# Designing a nanobody against a ribonuclease P protein

The target is the ribonuclease P protein component from Thiodictyon.

Target sequence: MGDAGQFKRVFAKPQRFDGGGFLVVARANGLGRARLGLAISKRCCSRAVDRNKLKRIARESFRARAQRLPAVDVVMLCAPKAKQLTNPELFSGLDRAWQKVLGKIWVDS

Starting nanobody, numbered sequentially rather than by an antibody scheme: QVQLQESGGGSVQAGGSLRLSCVASGSGIIVNDMDWYRQAPGKQRELVAGIYSDGSTRYGDFVKGRFTISRDNAKNTVYLQMDSLKPEDTAVYYCAAEIRIRSPPYWEYWGHGTQVTVSS

Folding the sequences together gives this model.
């Protein structure tokens, strides 16, 4: 019995979501749980300390809601403006992306 | 395929020491960052220590110099030396790692956990 109340579009292909300082790419996975992948490149963010900060924020944001997310593989990439954002702004961007992910119906392929 | 296996947990008296190990295994894996987390009954999972691929480290505030994280990249192994243990350190300790096979992304993997019990 579904609790969502309403079904939306079925997505089998990767979908992109604006996460503020991150580009959030998600695809249904068939594993019964969400997974996090990180691809935060030196090209986007050249300093290791800054990349490590972004990775930590992505991990914390994902882990706080992983059990509520659909069964999707989520890849986090650094967006160019990430270096201009504060930690609260980085988290807020991810929060907005998660809401969009939760608003969709995912079908694994 | 890819597995993380913790070892070294057990029971110890307050003030004692334990050394945890975690080995990442799998054909053709490249292991990036490795972390230790812990979870006590009824509490949220929390970071104990992390070590990045460049060797830099991070510790949870509660550690206060009592624990040391290290890694052996040749063995894809992370260690947690735990000294001056307190009863409040009692928890299941989990290994986590970023792992890829050929190219990005690095996917997050978790071990099954090892129990640490500190008696007063």
């Amino acid at each position: 019995m579904g609790d969502a109340g309403q079904f939306k579009r079925v997505f089998a292909k990767p979908q992109r979501f604006d996460g503020g300082g991150f580009l959030v790419v998600a695809r249904a996975n068939g594993l019964g749980r969400a997974r996090l992948g990180l691809a935060i490149s030196k090209r986007c963010c050249s300093r290791a300390v800054d990349r490590n900060k972004l990775k930590r924020i992505a991990r914390e944001s994902f882990r706080a809601r992983a059990q509520r997310l659909p069964a999707v593989d989520v890849v986090m990439l650094c967006a160019p403006k990430a270096k201009q954002l504060t930690n609260p702004e980085l988290f807020s961007g991810l929060d907005r992306a998660w809401q969009k992910v939760l608003g969709k119906i995912w079908v694994d392929s | 395929q890819v597995q993380l296996q913790e070892s070294g947990g057990g029971s110890v008296q307050a003030g004692g020491s334990l050394r945890l190990s975690c080995v990442a295994s799998g054909s053709g894996i490249i292991v990036n960052d490795m972390d230790w987390y812990r979870q006590a009954p009824g509490k949220q999972r929390e970071l104990v220590a992390g070590i990045y691929s460049d060797g830099s480290t991070r510790y949870g505030d509660f550690v206060k110099g009592r624990f040391t994280i290290s890694r052996d990249n040749a063995k894809n192994t992370v260690y947690l030396q735990m000294d001056s243990l307190k009863p409040e350190d009692t928890a299941v300790y989990y290994c986590a790692a970023e792992i890829r096979i050929r190219s990005p992304p690095y996917w997050e993997y978790w071990g099954h956990g090892t129990q640490v019990t500190v008696s007063s």

All structures and effects on binding described here come from computation, not from experiment.

## Design 1

The nanobody mutations Asp35→Tyr and Tyr52→His together rank far worse than the starting design. Originally, Asp35 grazes the target's Arg59 and Arg63, while Tyr52 rests against target Asn52. The mutant has no reliable bound model, so its contacts are unknown.

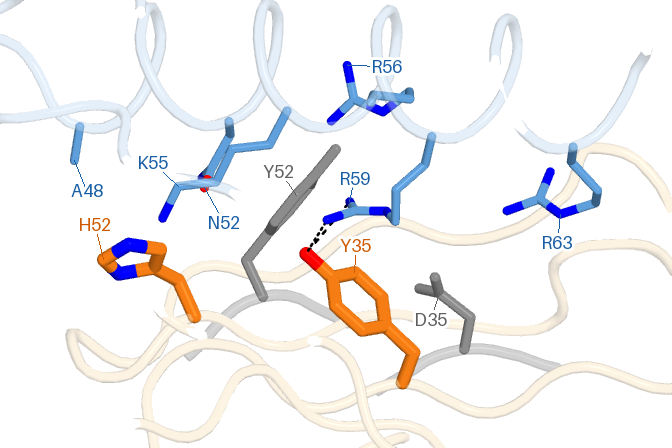
Asp35→Tyr and Tyr52→His, with old side chains gray, new ones orange, and target residues including Asn52, Arg59 and Arg63 blue. Dashes in these pictures mark polar contacts in a single prediction; the text follows the consensus of the predictions, so the two can differ.

## Design 2

With Asp35→Trp and Pro104→Trp, the nanobody is predicted to bind far worse. Pro104 has no consistent target contact to lose. A bulky ring at position 35 may fit poorly beside the target's arginines, but the new pose is too uncertain to tell.

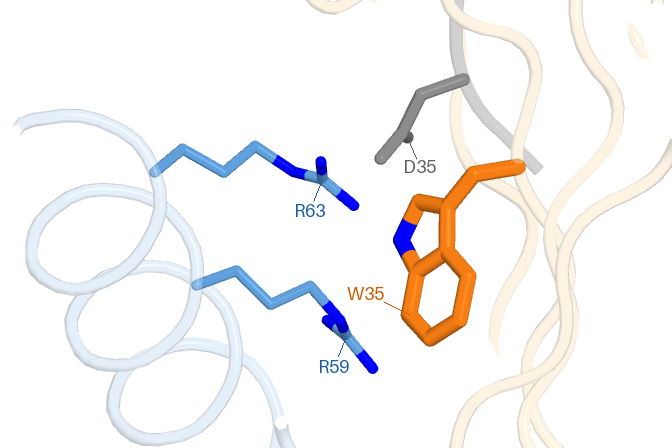
Asp35→Trp beside target Arg59 and Arg63.

## Design 3

Tyr52→Gln with Tyr106→Lys ranks far worse. Tyr106 forms a backbone-to-backbone hydrogen bond with target Leu38. Lysine could in principle keep that bond, though its charge may suit this basic surface badly. No dependable pose emerges to test the idea.

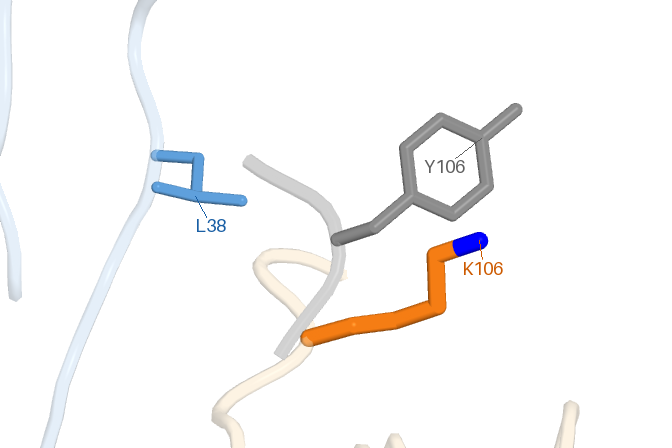
Tyr106→Lys next to target Leu38.

## Design 4

Combining Tyr52→Val and Arg58→Tyr gives a design that ranks worse. Arg58 lies against target Arg56, placing two positive charges close together. Tyrosine should remove that repulsion, yet the pair, which also takes away the ring beside target Asn52, cannot be placed reliably.

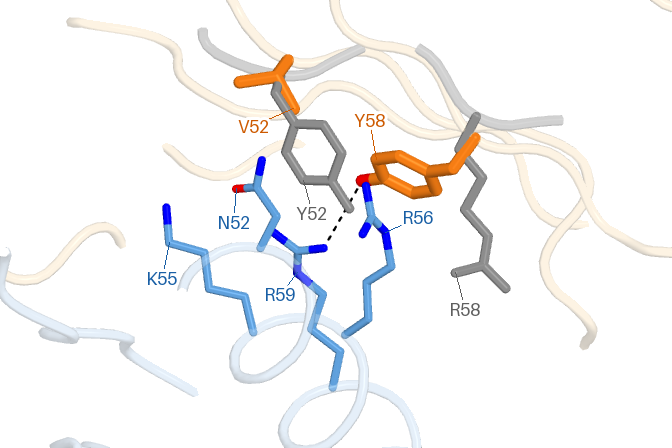
Tyr52→Val and Arg58→Tyr with target Asn52, Lys55, Arg56 and Arg59.

## Design 5

Tyr52→His plus Pro105→Gln is predicted to bind far worse, leaving the starting design as the current lead. Pro105, in CDR3, nestles against target Gly37, Leu38 and Val75. A flexible, polar glutamine plausibly matches this nonpolar patch less well, although the mutant's contacts are unresolved.

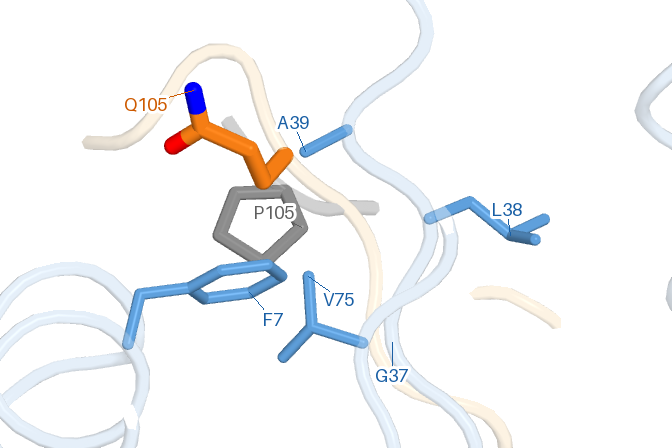
Pro105→Gln near target Gly37, Leu38 and Val75.

## Design 6

Asp54→Glu with Tyr106→Trp ranks better and becomes the current lead. Asp54 only brushes target Ala48 and Asn52, whereas glutamate, one carbon longer, hydrogen-bonds to that asparagine. Trp106 keeps the backbone bond to target Leu38. The added reach may explain the gain, but neither mutation is tested alone.

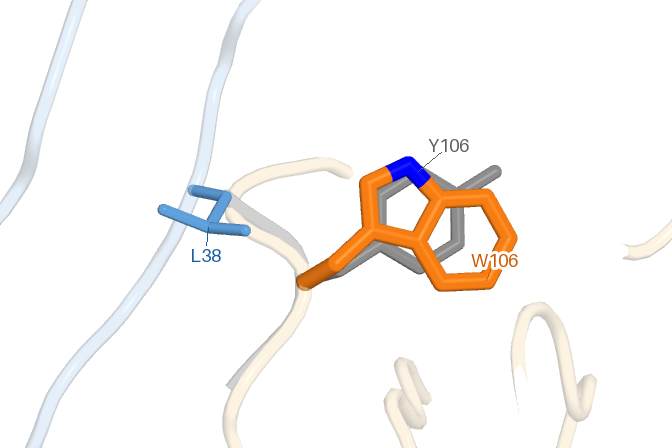
Tyr106→Trp beside target Leu38.

## Design 7

Glu54→Lys and Trp106→Val rank far worse than the current lead. Lysine reverses the charge of the side chain that bonds to target Asn52, and valine removes a large ring near target Leu38. Either could contribute, and no trustworthy complex is obtained.

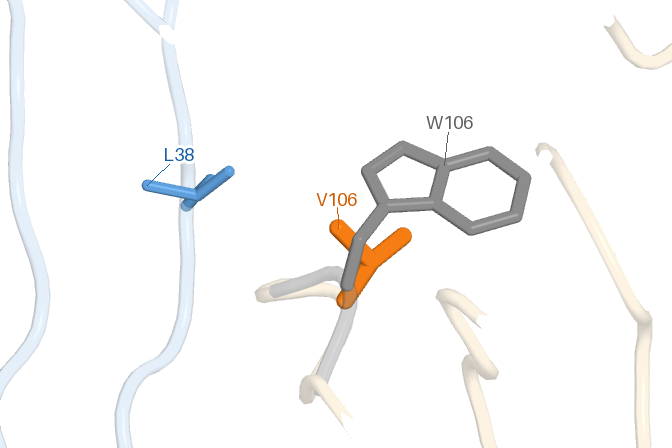
Trp106→Val alongside target Leu38.

## Design 8

Gly50→Glu with the reversion Trp106→Tyr is predicted to bind better, and both are carried forward. Gly50 has no stable target contact, but Glu50 forms a salt bridge with target Arg59, a plausible source of the improvement. The backbone bond at position 106 survives with either ring, and the nanobody's Glu108 gains packing against target Leu36.

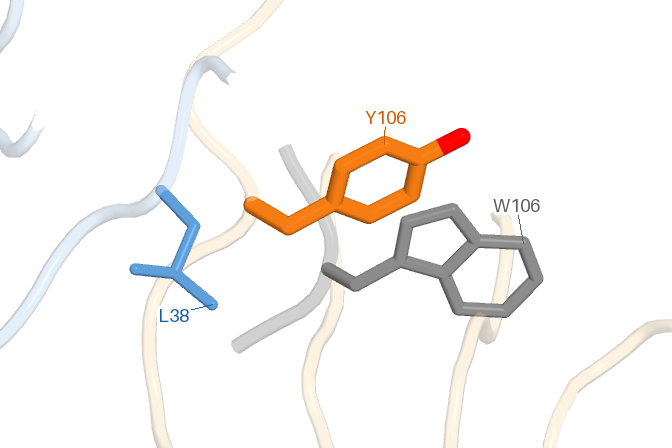
Trp106→Tyr with target Leu38.

## Design 9

Asp33→Pro together with Tyr52→Ser ranks far worse. In the current lead, Asp33 makes salt bridges to target Lys55 and Arg59. Proline cannot supply these, and serine offers little surface to target Asn52. How the mutant would sit is unclear.

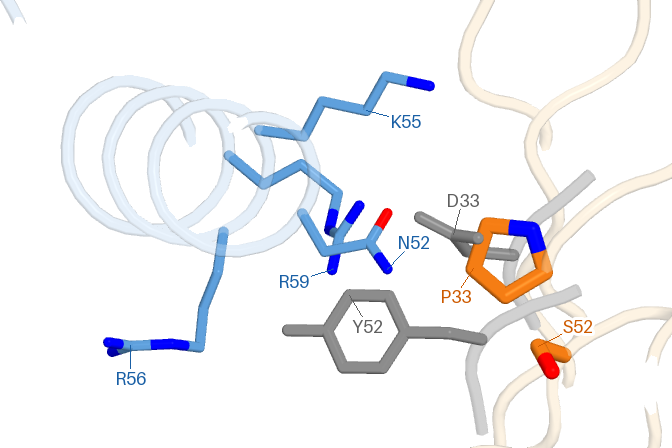
Asp33→Pro and Tyr52→Ser facing target Asn52, Lys55, Arg56 and Arg59.

## Design 10

Predicted binding is far worse with Arg58→Glu and Pro104→Glu. An acid at position 58 looks attractive beside target Arg56, but the current lead's Arg58 also pairs with target Glu60, so the swap may trade one repulsion for another. Pro104 only skims target Ala39. The new arrangement remains uncertain.

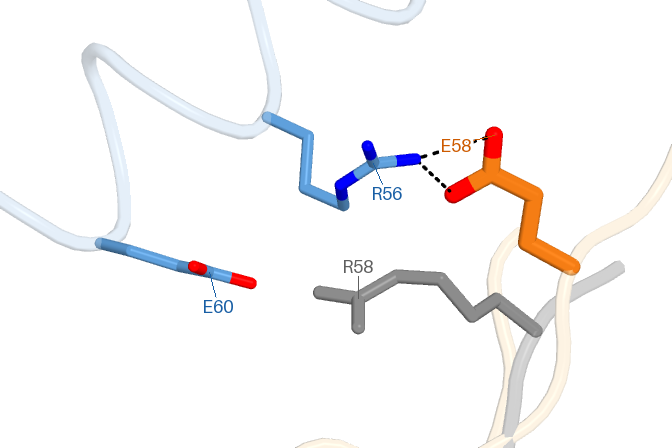
Arg58→Glu near target Arg56 and Glu60.

## Design 11

The design carrying Tyr52→Trp and Glu98→Pro ranks far worse. Glu98 lies against target Leu38 and forms a salt bridge with target Arg59. Proline removes that charge and may distort CDR3, while tryptophan may crowd target Asn52. Without a reliable model, both remain inferences.

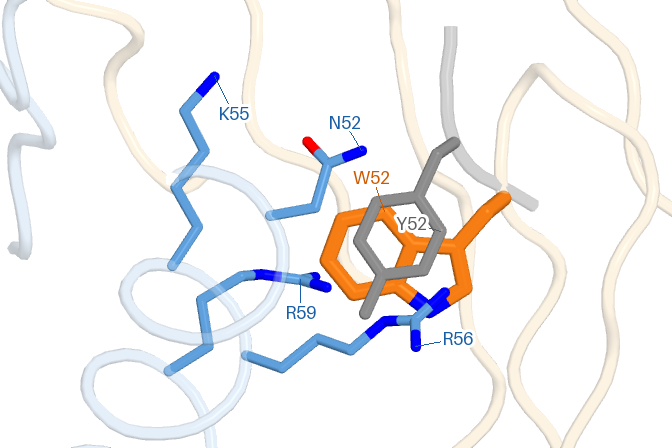
Tyr52→Trp among target Asn52, Lys55, Arg56 and Arg59.

## Design 12

Arg100→His with Pro104→Met is predicted to bind far worse. Arg100 makes no lasting contact, Pro104 hardly reaches target Ala39, and the mutant has no well-defined placement. The contacts do not explain this loss.

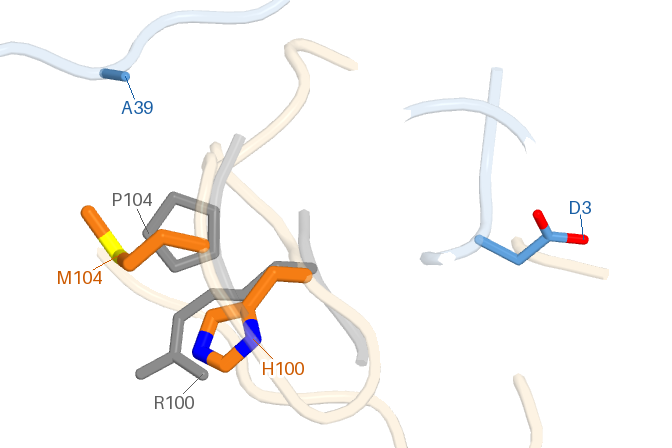
Arg100→His and Pro104→Met with target Asp3 and Ala39.

## Design 13

Tyr52→Asp and Trp107→Gln together rank far worse. Trp107 spreads across target Arg35, Leu36, Gly37, Asp73 and Val75. Glutamine probably cannot replace that broad packing surface, although the ring at position 52 is lost too and the resulting pose is doubtful.

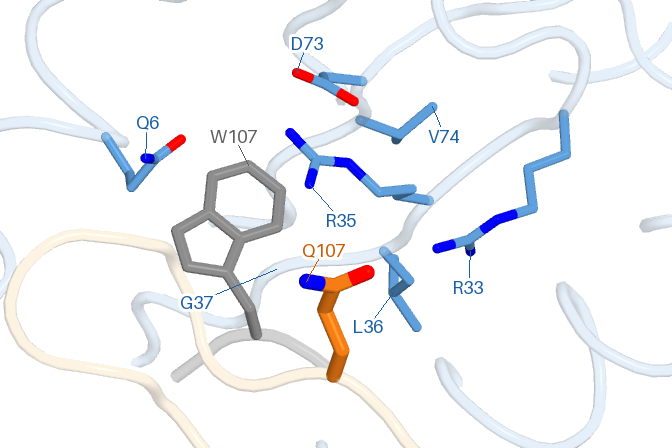
Trp107→Gln by target Arg35, Leu36, Gly37 and Asp73.

## Design 14

Pairing Arg100→Tyr with Pro104→Met ranks far worse, again without a credible pose. Designs 12 and 14 both replace residues that scarcely meet the target. Perhaps one or both help to shape CDR3 for binding.

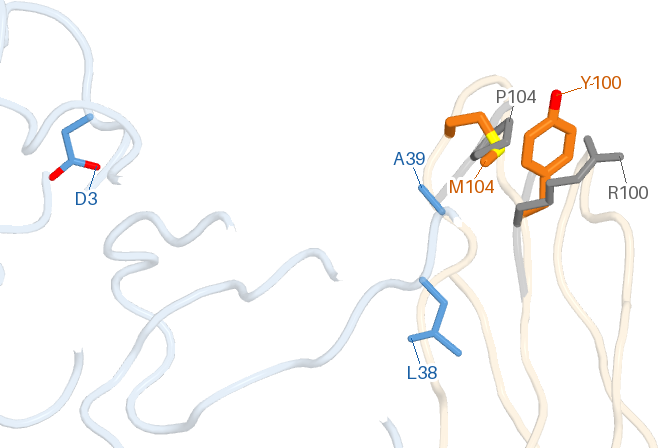
Arg100→Tyr and Pro104→Met with target Asp3, Leu38 and Ala39.

## Design 15

Tyr52→Ile plus Pro104→Ala is predicted to bind far worse, so design 8 remains the current lead. Isoleucine lacks the flat ring that meets target Asn52, and alanine may loosen CDR3. The model is too uncertain to separate these explanations.

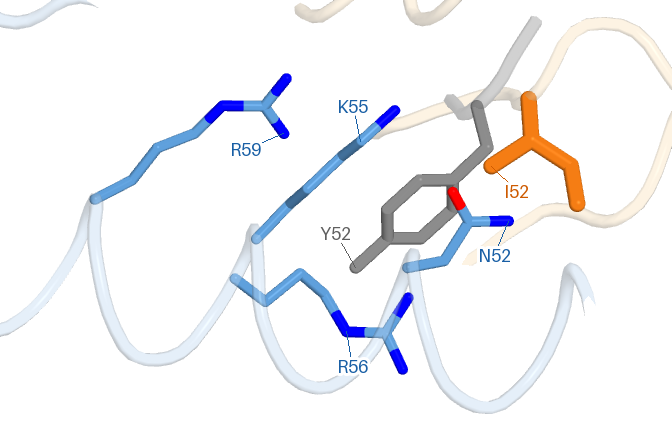
Tyr52→Ile opposite target Asn52, Lys55, Arg56 and Arg59.

## Design 16

Arg58→Phe with Ala96→Gly ranks better and takes over as the current lead. Phenylalanine keeps the packing against target Arg56 without the like charge, which may outweigh losing the salt bridge to target Glu60. Position 96 only grazes target Arg63, before and after.

Elsewhere, the nanobody's Leu47 gains contact with target Arg56 and its Glu98 bridges to target Lys55, while its Pro105 loses packing. Neither mutation alone can be credited.

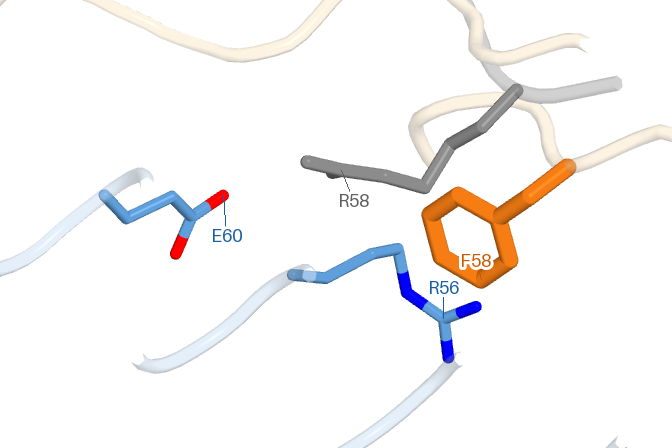
Arg58→Phe beside target Arg56 and Glu60.

## Design 17

With Phe58→Leu and Glu108→Asp, the design ranks far worse. Leu58 still meets target Arg56, though without an aromatic face. The shorter Asp108 keeps its backbone bond to target Leu36, but its salt bridge moves from target Arg59 to Arg63.

CDR3 gains contacts with target Gly37 and Leu38. However, Tyr52 loses a hydrogen bond to target Arg56, and Asp33 and Trp107 lose packing on target Arg59 and Val75, respectively. These losses may outweigh the gains.

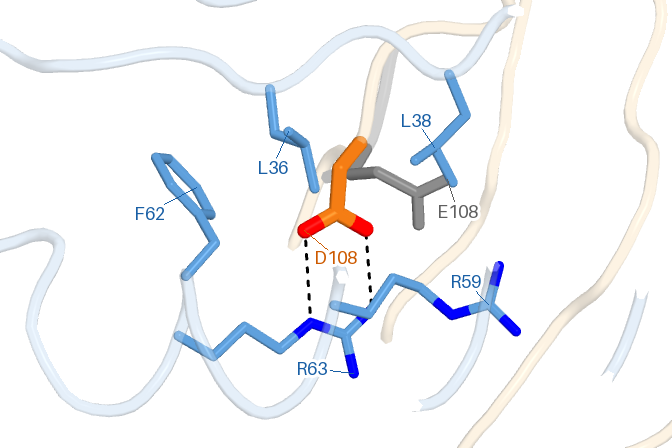
Glu108→Asp with target Leu36, Arg59 and Arg63.

## Design 18

Asp33→Phe with Tyr109→Asp is predicted to bind far worse. Phe33 still leans on target Arg59 but forfeits the salt bridges to it and to target Lys55, a likely cause. Position 109 loses a faint contact with target Arg33.

The nanobody's Glu50 gains a bridge to target Arg56, its Tyr52 switches hydrogen-bond partner from that arginine to target Asn52, and its Trp107 loses packing on target Val75.

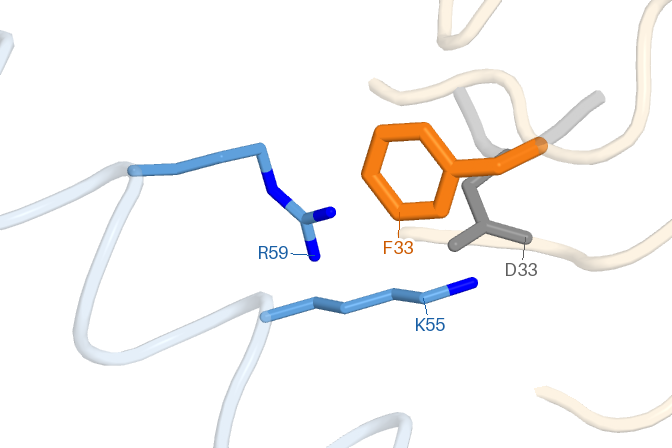
Asp33→Phe facing target Lys55 and Arg59.

## What this target wants from a binder

Design 16 is the best overall and ranks far better than the start, with a confidently predicted interface. It carries Gly50→Glu, Asp54→Glu, Arg58→Phe and Ala96→Gly.

Final sequence: QVQLQESGGGSVQAGGSLRLSCVASGSGIIVNDMDWYRQAPGKQRELVAEIYSEGSTFYGDFVKGRFTISRDNAKNTVYLQMDSLKPEDTAVYYCGAEIRIRSPPYWEYWGHGTQVTVSS

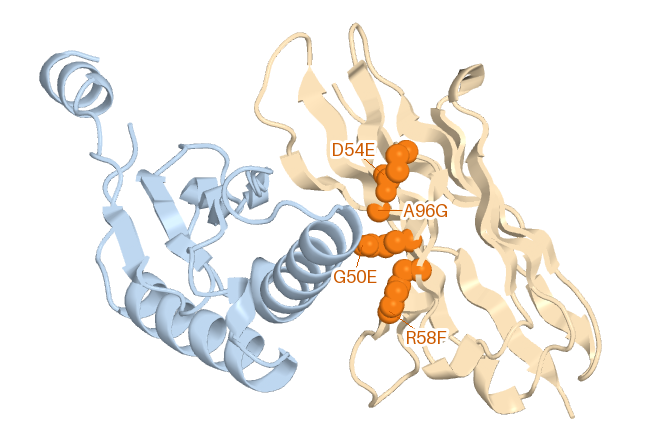
The final complex, with the target pale blue, the nanobody pale orange, and side chains that differ from the start as orange spheres.

The predictions favor acidic side chains facing the target's basic helix. Nanobody Asp33 and Glu98 pair with target Lys55 and Arg59, nanobody Glu50 and Glu108 with target Arg59, and nanobody Asp35 with target Arg63.

They also favor aromatic and nonpolar packing around those charges. Phe58 and Leu47 cover target Arg56, while Tyr52 hydrogen-bonds to it and rests on target Asn52. In the framework, Tyr37 meets target Arg63, and Trp110 meets target Phe62 and Ala66. On the target's strands, the preferred features are a broad ring at nanobody position 107 and a backbone bond from position 108 to target Leu36.

The predictions argue against removing the acids at nanobody positions 33, 35 and 98, shortening Glu108, shrinking Trp107, or placing lysine at 54 or 106. Every design replacing Tyr52 or Pro104 also ranks worse, even though the proline makes little contact. Because all mutations come in pairs, these preferences for individual positions remain inferences.